Designing a minibinder against a Pseudoalteromonas DprA protein

The binder covers a surface of helices and loops on the DprA winged helix domain-containing protein from Pseudoalteromonas, where arginines and lysines lie among aromatic and aliphatic side chains.

Target: MDQSSGKLAHWLAFYMCKGLGIKTLLALSKNHSLESLFGLSHQQLLQLGLSANQATNLLHTNWQQITHYEQLILHNNITVISIFDAAYPEDLKQIASAPLLLFCKGDVSFLTSPQIAIVGSRNATPTGLEIAAEFAYQLTLAGITITSGMARGIDGAAHKGALAGSGKTIAVLGTGVDIYYPKQHKLLTNQVLEQGLLVSEFLPGTAANAHNFPRRNRIISGLSLGVLIVEAEIKSGSLITVRYALEQNKEVFAVPGSIKNPLAQASHFLIKQGAKLVENVSDILDEVSFAYQSGFLTPEQSTQTNKDSQCEVLNSIGFEVTSVDDIVRRAQWPIDKVQARLLDLELDDQIERVLDGYIRVC

Starting binder: DDDDDDDDDDDDIEEEFDKMFQKFFEEVIKEFEEEKKNGGSDPDDPTQEEFLELLDEAERKYEEAFEEEDQ

Predicted structure:
């Protein structure tokens, strides 16, 4: 018995055990730690509701193989996040067949950030690539993390746009997080690793496999508040991500195109079925704003009483650059109150911050 | 193509999925259109519920075909 195994070893053993999954884990974890299950007899496991095959598979764990994966995880600086860890997003727990483990490289704090998935054709038009990058860029500046699959075409453009913005992006891979795929995205993958997050449900060393790519799409939608389709043919695998999004009760956004463009067909179909036609970032943000706006800092009474034309701070700001010192002097308020009011006015788009102060824009 | 770094091995794997899935989705749509026609109505765009069922069916056909290849 390998007694050097920690919590990770038992998670890997359960993860690799044929016939065990999320439903079994949830049922057993109510009364047992994962570690304790590996100390039970075959009969005790049957009494917990496992089949004879499940119990046999669990007791026949290859602990030498588990140690090998632990070493790969350590060597590659991989963070493993279980479904019970605080870093595991609650919305992801709710999807069908939620992943038991996430293998991560990079900044794992992005997992719980508000996210929009951007997906589409691997053979997108130059215009489609530009649109994906621009939406990604603008969404990151609005505080949204961009989630995609690192594939050619729209996925790659979305990651590049996010990196050009605030760098908030997650790549959900169909390989192990230590495998570059596609090879032409090796540089892009490293750029995402440096500023964002690589995530996979698959063990380190897992090579590209056509079966794994559609399976990974449920995680792309599961992490996200919604999914933006930029360009896809009507019978495209990109629609699998949309199906997961709809099943998971997520928003679906679609960029329109020419009726003569085959890559606009999926978008047009989805719009006819109720997906939101989007022309700009505001069209997305308006639909997800409730989930994004969870932290009010200012009581509404204080902001409402000062929105009208009689605001002394607003009246102290000209249509030329006005310094904060001049605003304080003109309004005759304490500087801390002036600064709080300036923030409110800027958020209401009545003034704009510039290098040497503020300027009134309305 | 001016770029010697075309990654035909990498792209073949995801393109293989797309082609095979598209084939199954075309089959499922054709069956849906035949069923509508035999029911005395014109083929039309599927409802959202019908769309999800068609996609789920196409995914199921893909999984069945892939099962023996990936063992």
């Amino acid at each position: 018995m390998d007694q050097s195994s920690g919590k990770l070893a038992h998670w890997l053993a359960f993860y690799m055990c044929k016939g065990l999954g999320i439903k079994t884990l949830l049922a057993l974890s109510k009364n047992h730690s994962l570690e304790s299950l590996f100390g039970l007899s075959h009969q005790q496991l049957l009494q917990l509701g496992l089949s004879a095959n499940q119990a046999t598979n669990l007791l026949h764990t290859n602990w030498q193989q588990i140690t090998h994966y632990e070493q790969l995880i350590l060597h590659n600086n991989i963070t493993v996040i279980s479904i019970f860890d605080a870093a595991y997003p609650e919305d992801l727990k709710q999807i069908a067949s939620a992943p038991l483990l996430l293998f991560c490289k990079g900044d794992v704090s992005f997992l719980t950030s508000p996210q929009i998935a951007i997906v589409g054709s691997r053979n997108a038009t130059p215009t489609g690539l530009e649109i994906a990058a621009e939406f990604a860029y603008q969404l990151t500046l609005a505080g949204i993390t961009i989630t995609s699959g690192m594939a050619r075409g729209i996925d790659g453009a979305a990651h590049k746009g996010a990196l050009a913005g605030s760098g908030k992006t997650i790549a959900v891979l169909g390989t192990g997080v230590d495998i570059y795929y596609p090879k032409q995205h090796k540089l892009l993958t490293n750029q995402v690793l440096e500023q964002g997050l690589l995530v996979s449900e698959f063990l380190p060393g897992t090579a590209a496999n056509a079966h794994n790519f559609p399976r990974r799409n449920r995680i792309i939608s599961g992490l996200s508040l919604g999914v933006l389709i930029v360009e896809a043919e009507i019978k495209s695998g990109s629609l699998i991500t949309v199906r997961y999004a709809l099943e998971q009760n997520k928003e679906v956004f679609a960029v329109p195109g020419s009726i003569k463009n085959p890559l606009a067909q999926a978008s047009h179909f989805l719009i006819k079925q109720g997906a939101k036609l989007v022309e700009n970032v505001s069209d997305i943000l308006d639909e997800v704003s409730f989930a994004y706006q969870s932290g009010f800092l200012t009581p509404e009474q204080s902001t409402q009483t000062n929105k009208d034309s009689q605001c002394e701070v607003l009246n102290s700001i000209g249509f030329e650059v006005t310094s904060v010192d001049d605003i304080v002097r003109r309004a005759q308020w304490p500087i801390d109150k002036v600064q709080a009011r300036l923030l409110d006015l800027e958020l209401d788009d009545q003034i704009e911050r510039v290098l040497d102060g503020y300027i009134r824009v309305c | 193509d001016d770029d010697d770094d075309d990654d035909d091995d990498d792209d073949d794997i995801e393109e293989e999925f797309d082609k095979m899935f598209q084939k199954f989705f075309e089959e499922v749509i054709k069956e849906f259109e035949e069923e509508k026609k035999n029911g005395g109505s014109d083929p039309d765009d599927p409802t959202q519920e019908e769309f999800l069922e068609l996609l789920d069916e196409a995914e199921r056909k893909y999984e069945e075909a892939f099962e023996e290849e990936d063992q």

The binder has 71 residues, with an acidic leading loop and two helices. Every residue numbered above 100 belongs to the target. All structures and outcomes here are computed predictions, untested by experiment.

1. Problem: What does D11M + E63S do to the starting design? Solution: It is predicted to leave binding about the same, so the start is kept. Loop residue Asp11 only grazes the target, and Met11 finds no lasting partner. In helix 2, Ser63 gives up Glu63's hydrogen bond to His211, while Tyr62 loses its bond to the Ala210 backbone. Neither bond appears essential.

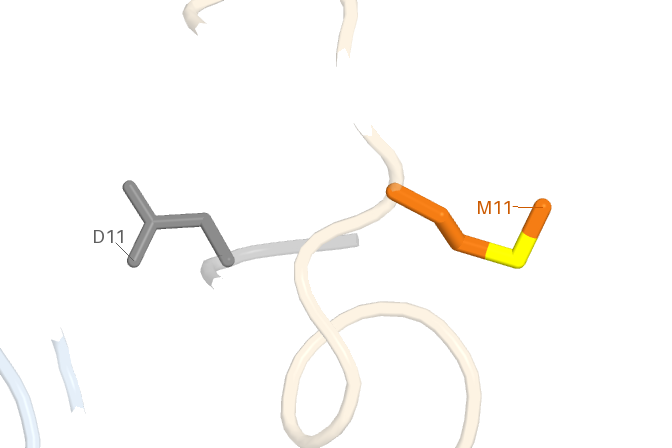
D11M, with the old binder laid onto the new pose, shows the old side chain in gray and the new in orange; target residues, otherwise blue, are too distant to be drawn. Each close-up shows one of several predicted models, with close polar atoms joined by dashes; only those that persist from model to model count as bonds in the text.

2. Problem: How does Q48N + E59W + Y62Q, in helix 2, fare? Solution: It is predicted to impair binding and is dropped. Originally, Gln48's backbone bonds to Gln273, Glu59 meets Ile240 and pairs with Arg243, and Tyr62 bonds to Ala210. The variant cannot be placed reliably, so crowding by the bulky tryptophan is only one possible cause.

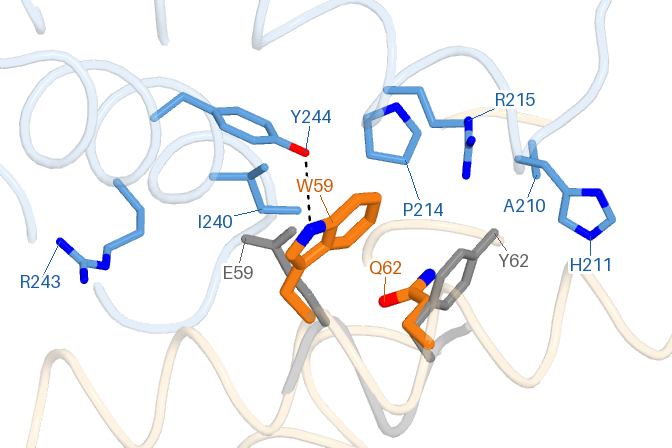
E59W and Y62Q near target Ala210, His211, Ile240 and Arg243.

3. Problem: What follows from E14P + D56N? Solution: The pair is predicted to destabilize the complex and is discarded. Glu14, in helix 1, lies against Arg122, Tyr181 and Phe213 and forms a salt bridge with Arg216, whereas Asp56 only brushes Arg243. No dependable pose emerges, but proline removes Glu14's charge and may disturb its backbone hydrogen bonds.

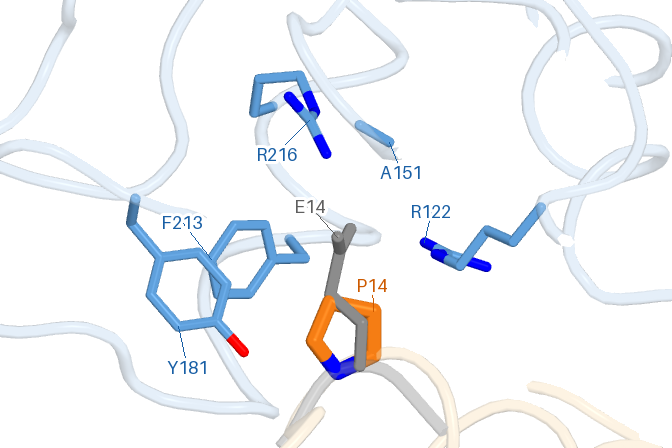
E14P among target Arg122, Tyr181, Phe213 and Arg216.

4. Problem: What about D18N + Q22L in helix 1? Solution: These changes are predicted to impair binding, and the start remains the best design so far. Asp18 forms a salt bridge with Arg122, and Gln22 rests against Lys235. The new contacts are uncertain, though neutralizing an acid beside this basic patch could be costly.

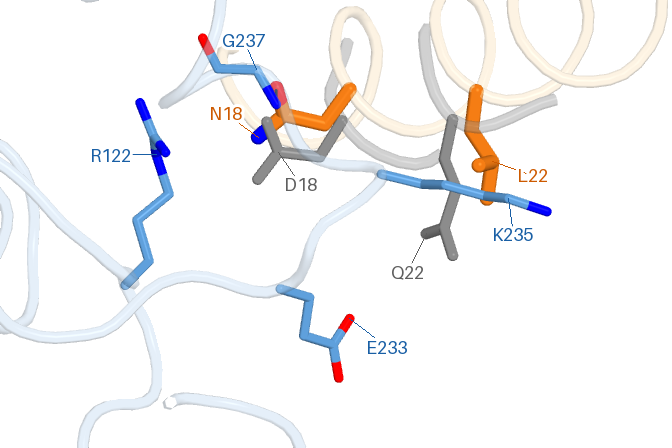
D18N and Q22L beside target Arg122, Glu233 and Lys235.

5. Problem: How does the complex respond to I13Y + L52E? Solution: The step is predicted to destabilize it and is set aside. Ile13 nestles among Tyr181, Ala208, Asn209, Ala210 and Phe213, while Leu52 touches Arg243 and Leu246. Tyrosine may be too large, or glutamate too polar, but without a trustworthy pose the cause stays open.

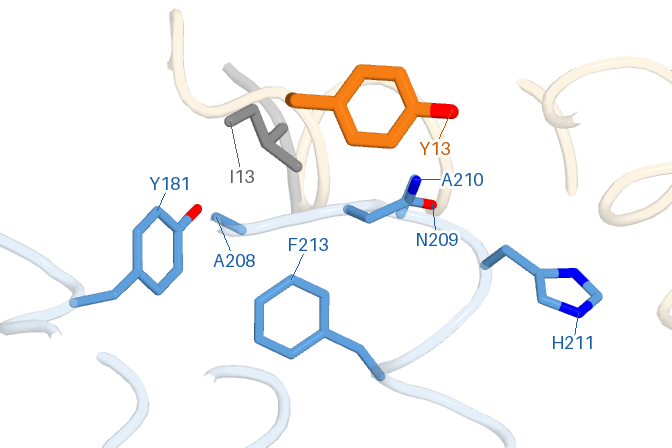
I13Y, with the variant laid onto the earlier pose, among target Tyr181, Ala210 and Phe213.

6. Problem: What is the effect of D5M + D18E? Solution: It is predicted to improve binding, and both changes are carried forward. Loop position 5 has no steady contact before or after. Glu18 trades Asp18's salt bridge with Arg122 for hydrogen bonds to Ser236 and the Gly237 backbone. Its extra methylene plausibly supplies the reach, although the two changes are not tested separately.

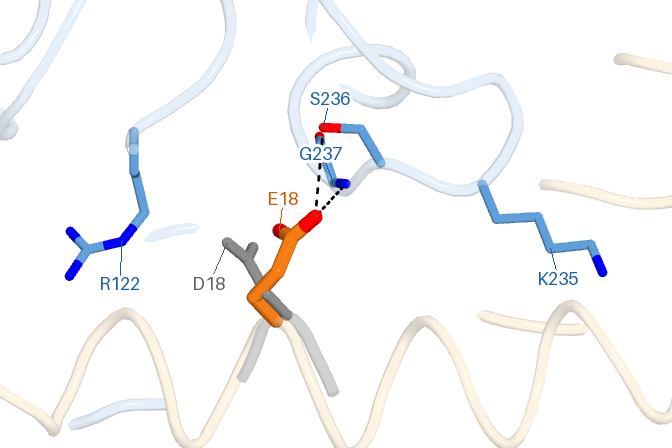
D18E with target Arg122, Ser236 and Gly237.

7. Problem: How does D10S + I13L + F51A compare with this new design? Solution: It is predicted to impair binding severely and is rejected. Asp10 pairs with Lys183, Ile13 sits beside Tyr181, and Phe51 in helix 2 covers Ile234, Leu239 and Phe269. The variant's placement is unresolved. Alanine would leave much of that nonpolar patch bare, but all three changes may contribute.

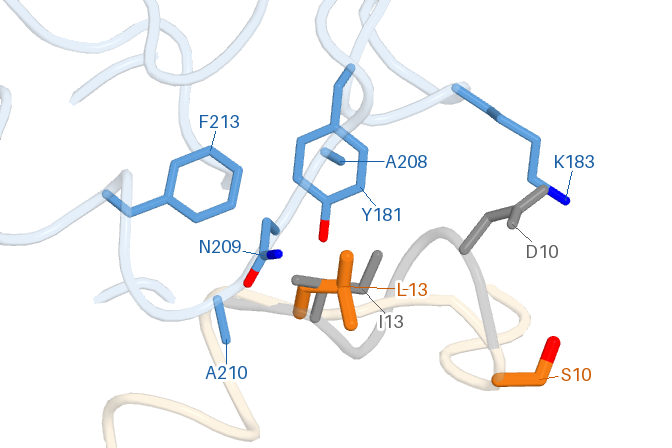
I13L and D10S near target Tyr181, Lys183 and Phe213.

8. Problem: What happens with D10N + L55M? Solution: Predicted binding holds level, and neither change is kept. Asn10 loses the Lys183 salt bridge but retains the backbone bond to Tyr181. Met55 preserves leucine's contacts with Leu239 and Arg243 and adds Ile240. Elsewhere, Asp11 gains Pro182 and Gln22 leaves Lys235. These shifts may be minor or may cancel.

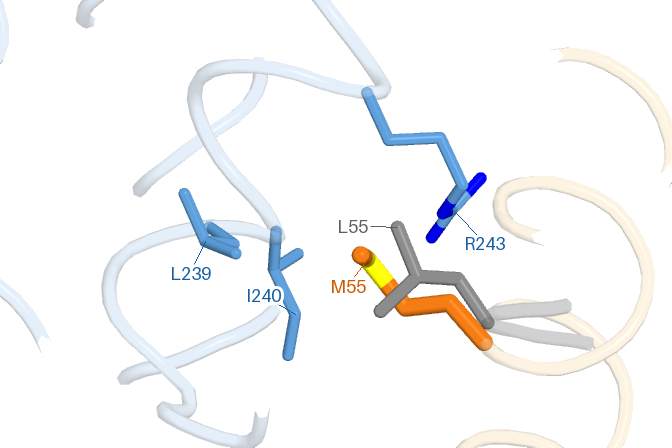
L55M against target Leu239, Ile240 and Arg243.

9. Problem: Where does D11N + F66L lead? Solution: The complex is predicted to be about as stable, so the step 6 design stands. Position 11 skims the target either way. Leu66, late in helix 2, keeps phenylalanine's contact with His211 and also reaches Ala210, suggesting that an aromatic ring is optional there.

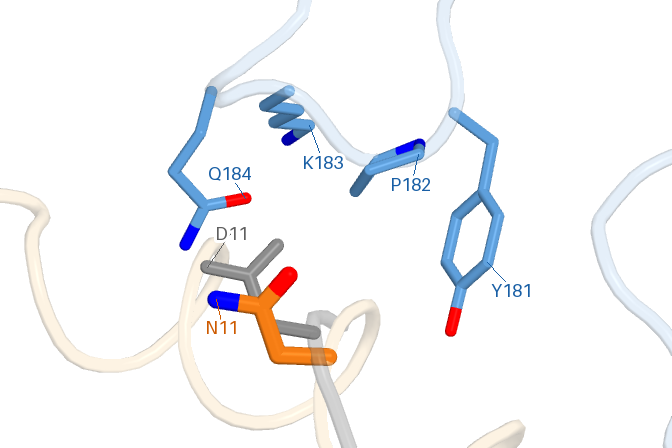
D11N beside target Tyr181, Pro182, Lys183 and Gln184.

10. Problem: What does F17Y + F25G do in helix 1? Solution: It is predicted to destabilize the complex greatly and is not adopted. Phe17 lies on Ala210, Pro214 and Ile240, and Phe25 leans on Lys235. With no reliable model of the variant, chemistry offers only suggestions: tyrosine brings a hydroxyl into nonpolar surroundings, while glycine removes packing and tends to loosen helices.

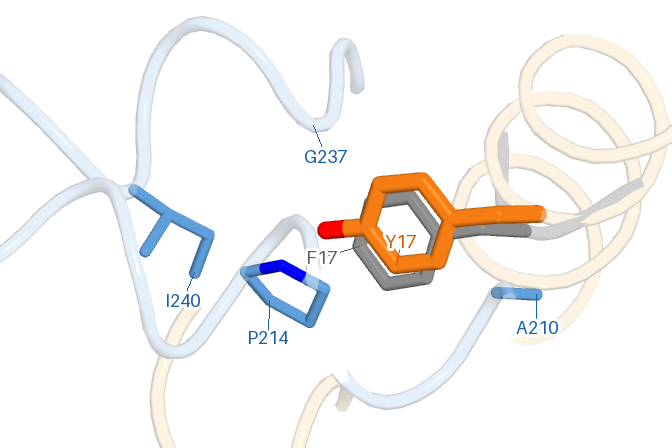
F17Y facing target Ala210, Pro214, Gly237 and Ile240.

11. Problem: How does E14A + E18D + Q22D turn out? Solution: The trio is predicted to impair binding sharply and is dropped. Beforehand, Glu14 bridges to Arg122 and Arg216, Glu18 bonds to Ser236 and Gly237, and Gln22 touches Lys235. The resulting pose is unclear, but alanine cannot form salt bridges. As in step 3, losing Glu14 is a likely contributor.

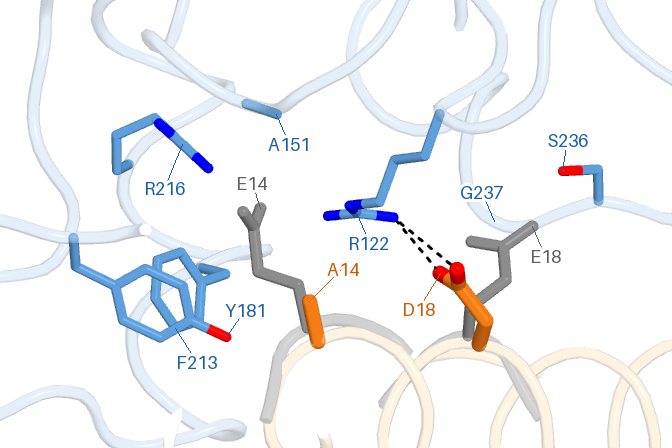
E14A and E18D with target Arg122, Arg216, Ser236 and Gly237.

12. Problem: What comes of Q48L + E59L in helix 2? Solution: The pair is predicted to stabilize the complex and joins the best design so far. Leu48 retains glutamine's contacts with Leu246 and Gln273, including the backbone hydrogen bond. Leu59 forfeits the Arg243 salt bridge and only brushes Pro214, Ile240 and Tyr244, while Leu55 gains Ile240. Leucine may suit this partly nonpolar face, though the contacts do not clearly explain the gain.

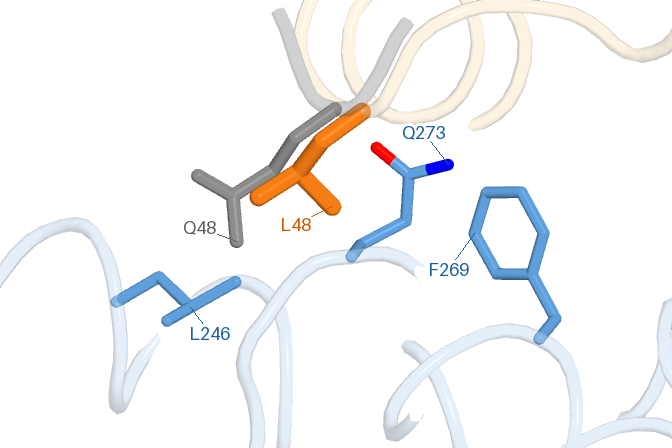
Q48L next to target Leu246, Phe269 and Gln273.

13. Problem: What results from E18K + E63R? Solution: These charge reversals are predicted to impair binding heavily, and neither is retained. Glu18 bonds to Ser236 and Gly237, and Glu63 rests on His211. No convincing pose is found afterward. Lysine's side chain cannot accept hydrogen bonds as glutamate's does, and added positive charge may be repelled by this basic surface.

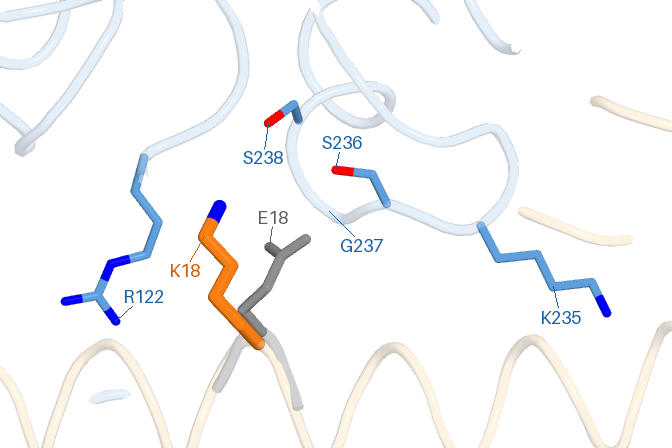
E18K near target Arg122, Lys235, Ser236 and Gly237.

14. Problem: How does D7M + I13P + D70N perform? Solution: It is predicted to improve binding, and all three changes are kept. Positions 7 and 70 make no steady contact in either form. Pro13 lacks isoleucine's backbone bond to Tyr181 but packs against that residue and still meets Ala208, Asn209 and Ala210. Tyr62 gains a bond to the His211 backbone. Proline often suits the start of a helix, where this one sits, but its contribution is not isolated.

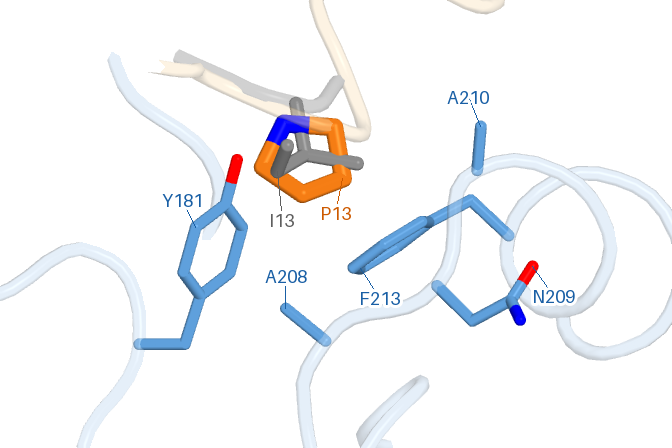
I13P among target Tyr181, Ala208, Asn209 and Ala210.

15. Problem: What does D12S + L59E bring? Solution: It is predicted to destabilize the complex and is discarded. Loop residue Asp12 forms salt bridges with Arg122 and Arg152 and a hydrogen bond with Tyr181, whereas Ser12 hardly reaches the target. Glu59 keeps the Ile240 contact and restores the Arg243 bridge. Losing Asp12 may explain the result, although step 12 is also consistent with leucine being preferable at 59.

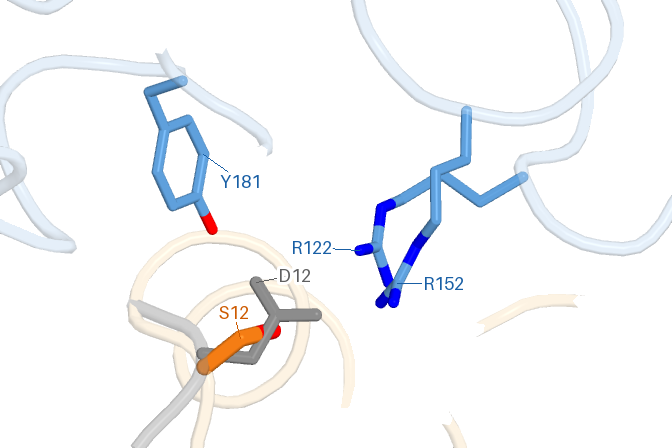
D12S beside target Arg122, Arg152 and Tyr181.

The best design overall comes from step 14. It carries D5M + D7M + I13P + D18E + Q48L + E59L + D70N, has a confidently modelled interface, and is predicted to bind far better than the start.

Final binder: DDDDMDMDDDDDPEEEFEKMFQKFFEEVIKEFEEEKKNGGSDPDDPTLEEFLELLDEALRKYEEAFEEENQ

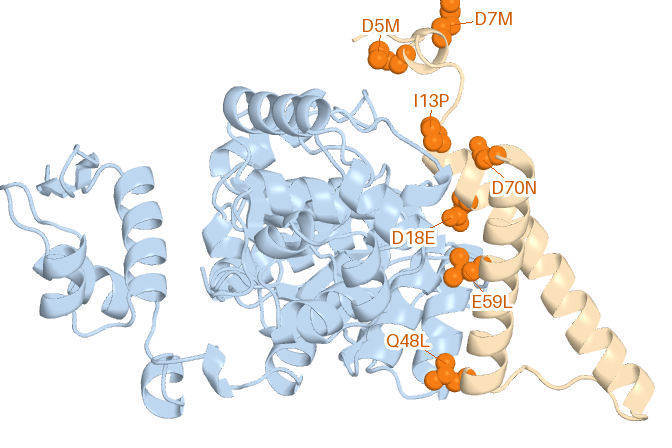
The whole final complex, with the target pale blue, the binder pale orange and side chains that differ from the start as orange spheres.

What does this target want from a binder? Since every step combines changes, preferences at single positions are inferences. The predictions favor acids at binder positions 12, 14 and 15, facing the target's Arg122, Arg152 and Arg216, and glutamate at 18 to reach Ser236 and Gly237. Proline fits at 13, against Tyr181. Nonpolar packing comes from Phe17 and Phe21 around Ile240, Phe25 along Lys235, and Phe51 with leucines 48, 52, 55 and 59 across the face bearing Leu239, Ile240, Leu246 and Phe269.

Binder positions 11 and 66 appear tolerant, and 55 accepts methionine. The predictions argue against removing the acids at 12, 14 or 18, adding positive charge toward this surface, placing tyrosine at 13 or 17, and stripping the rings from 25 or 51.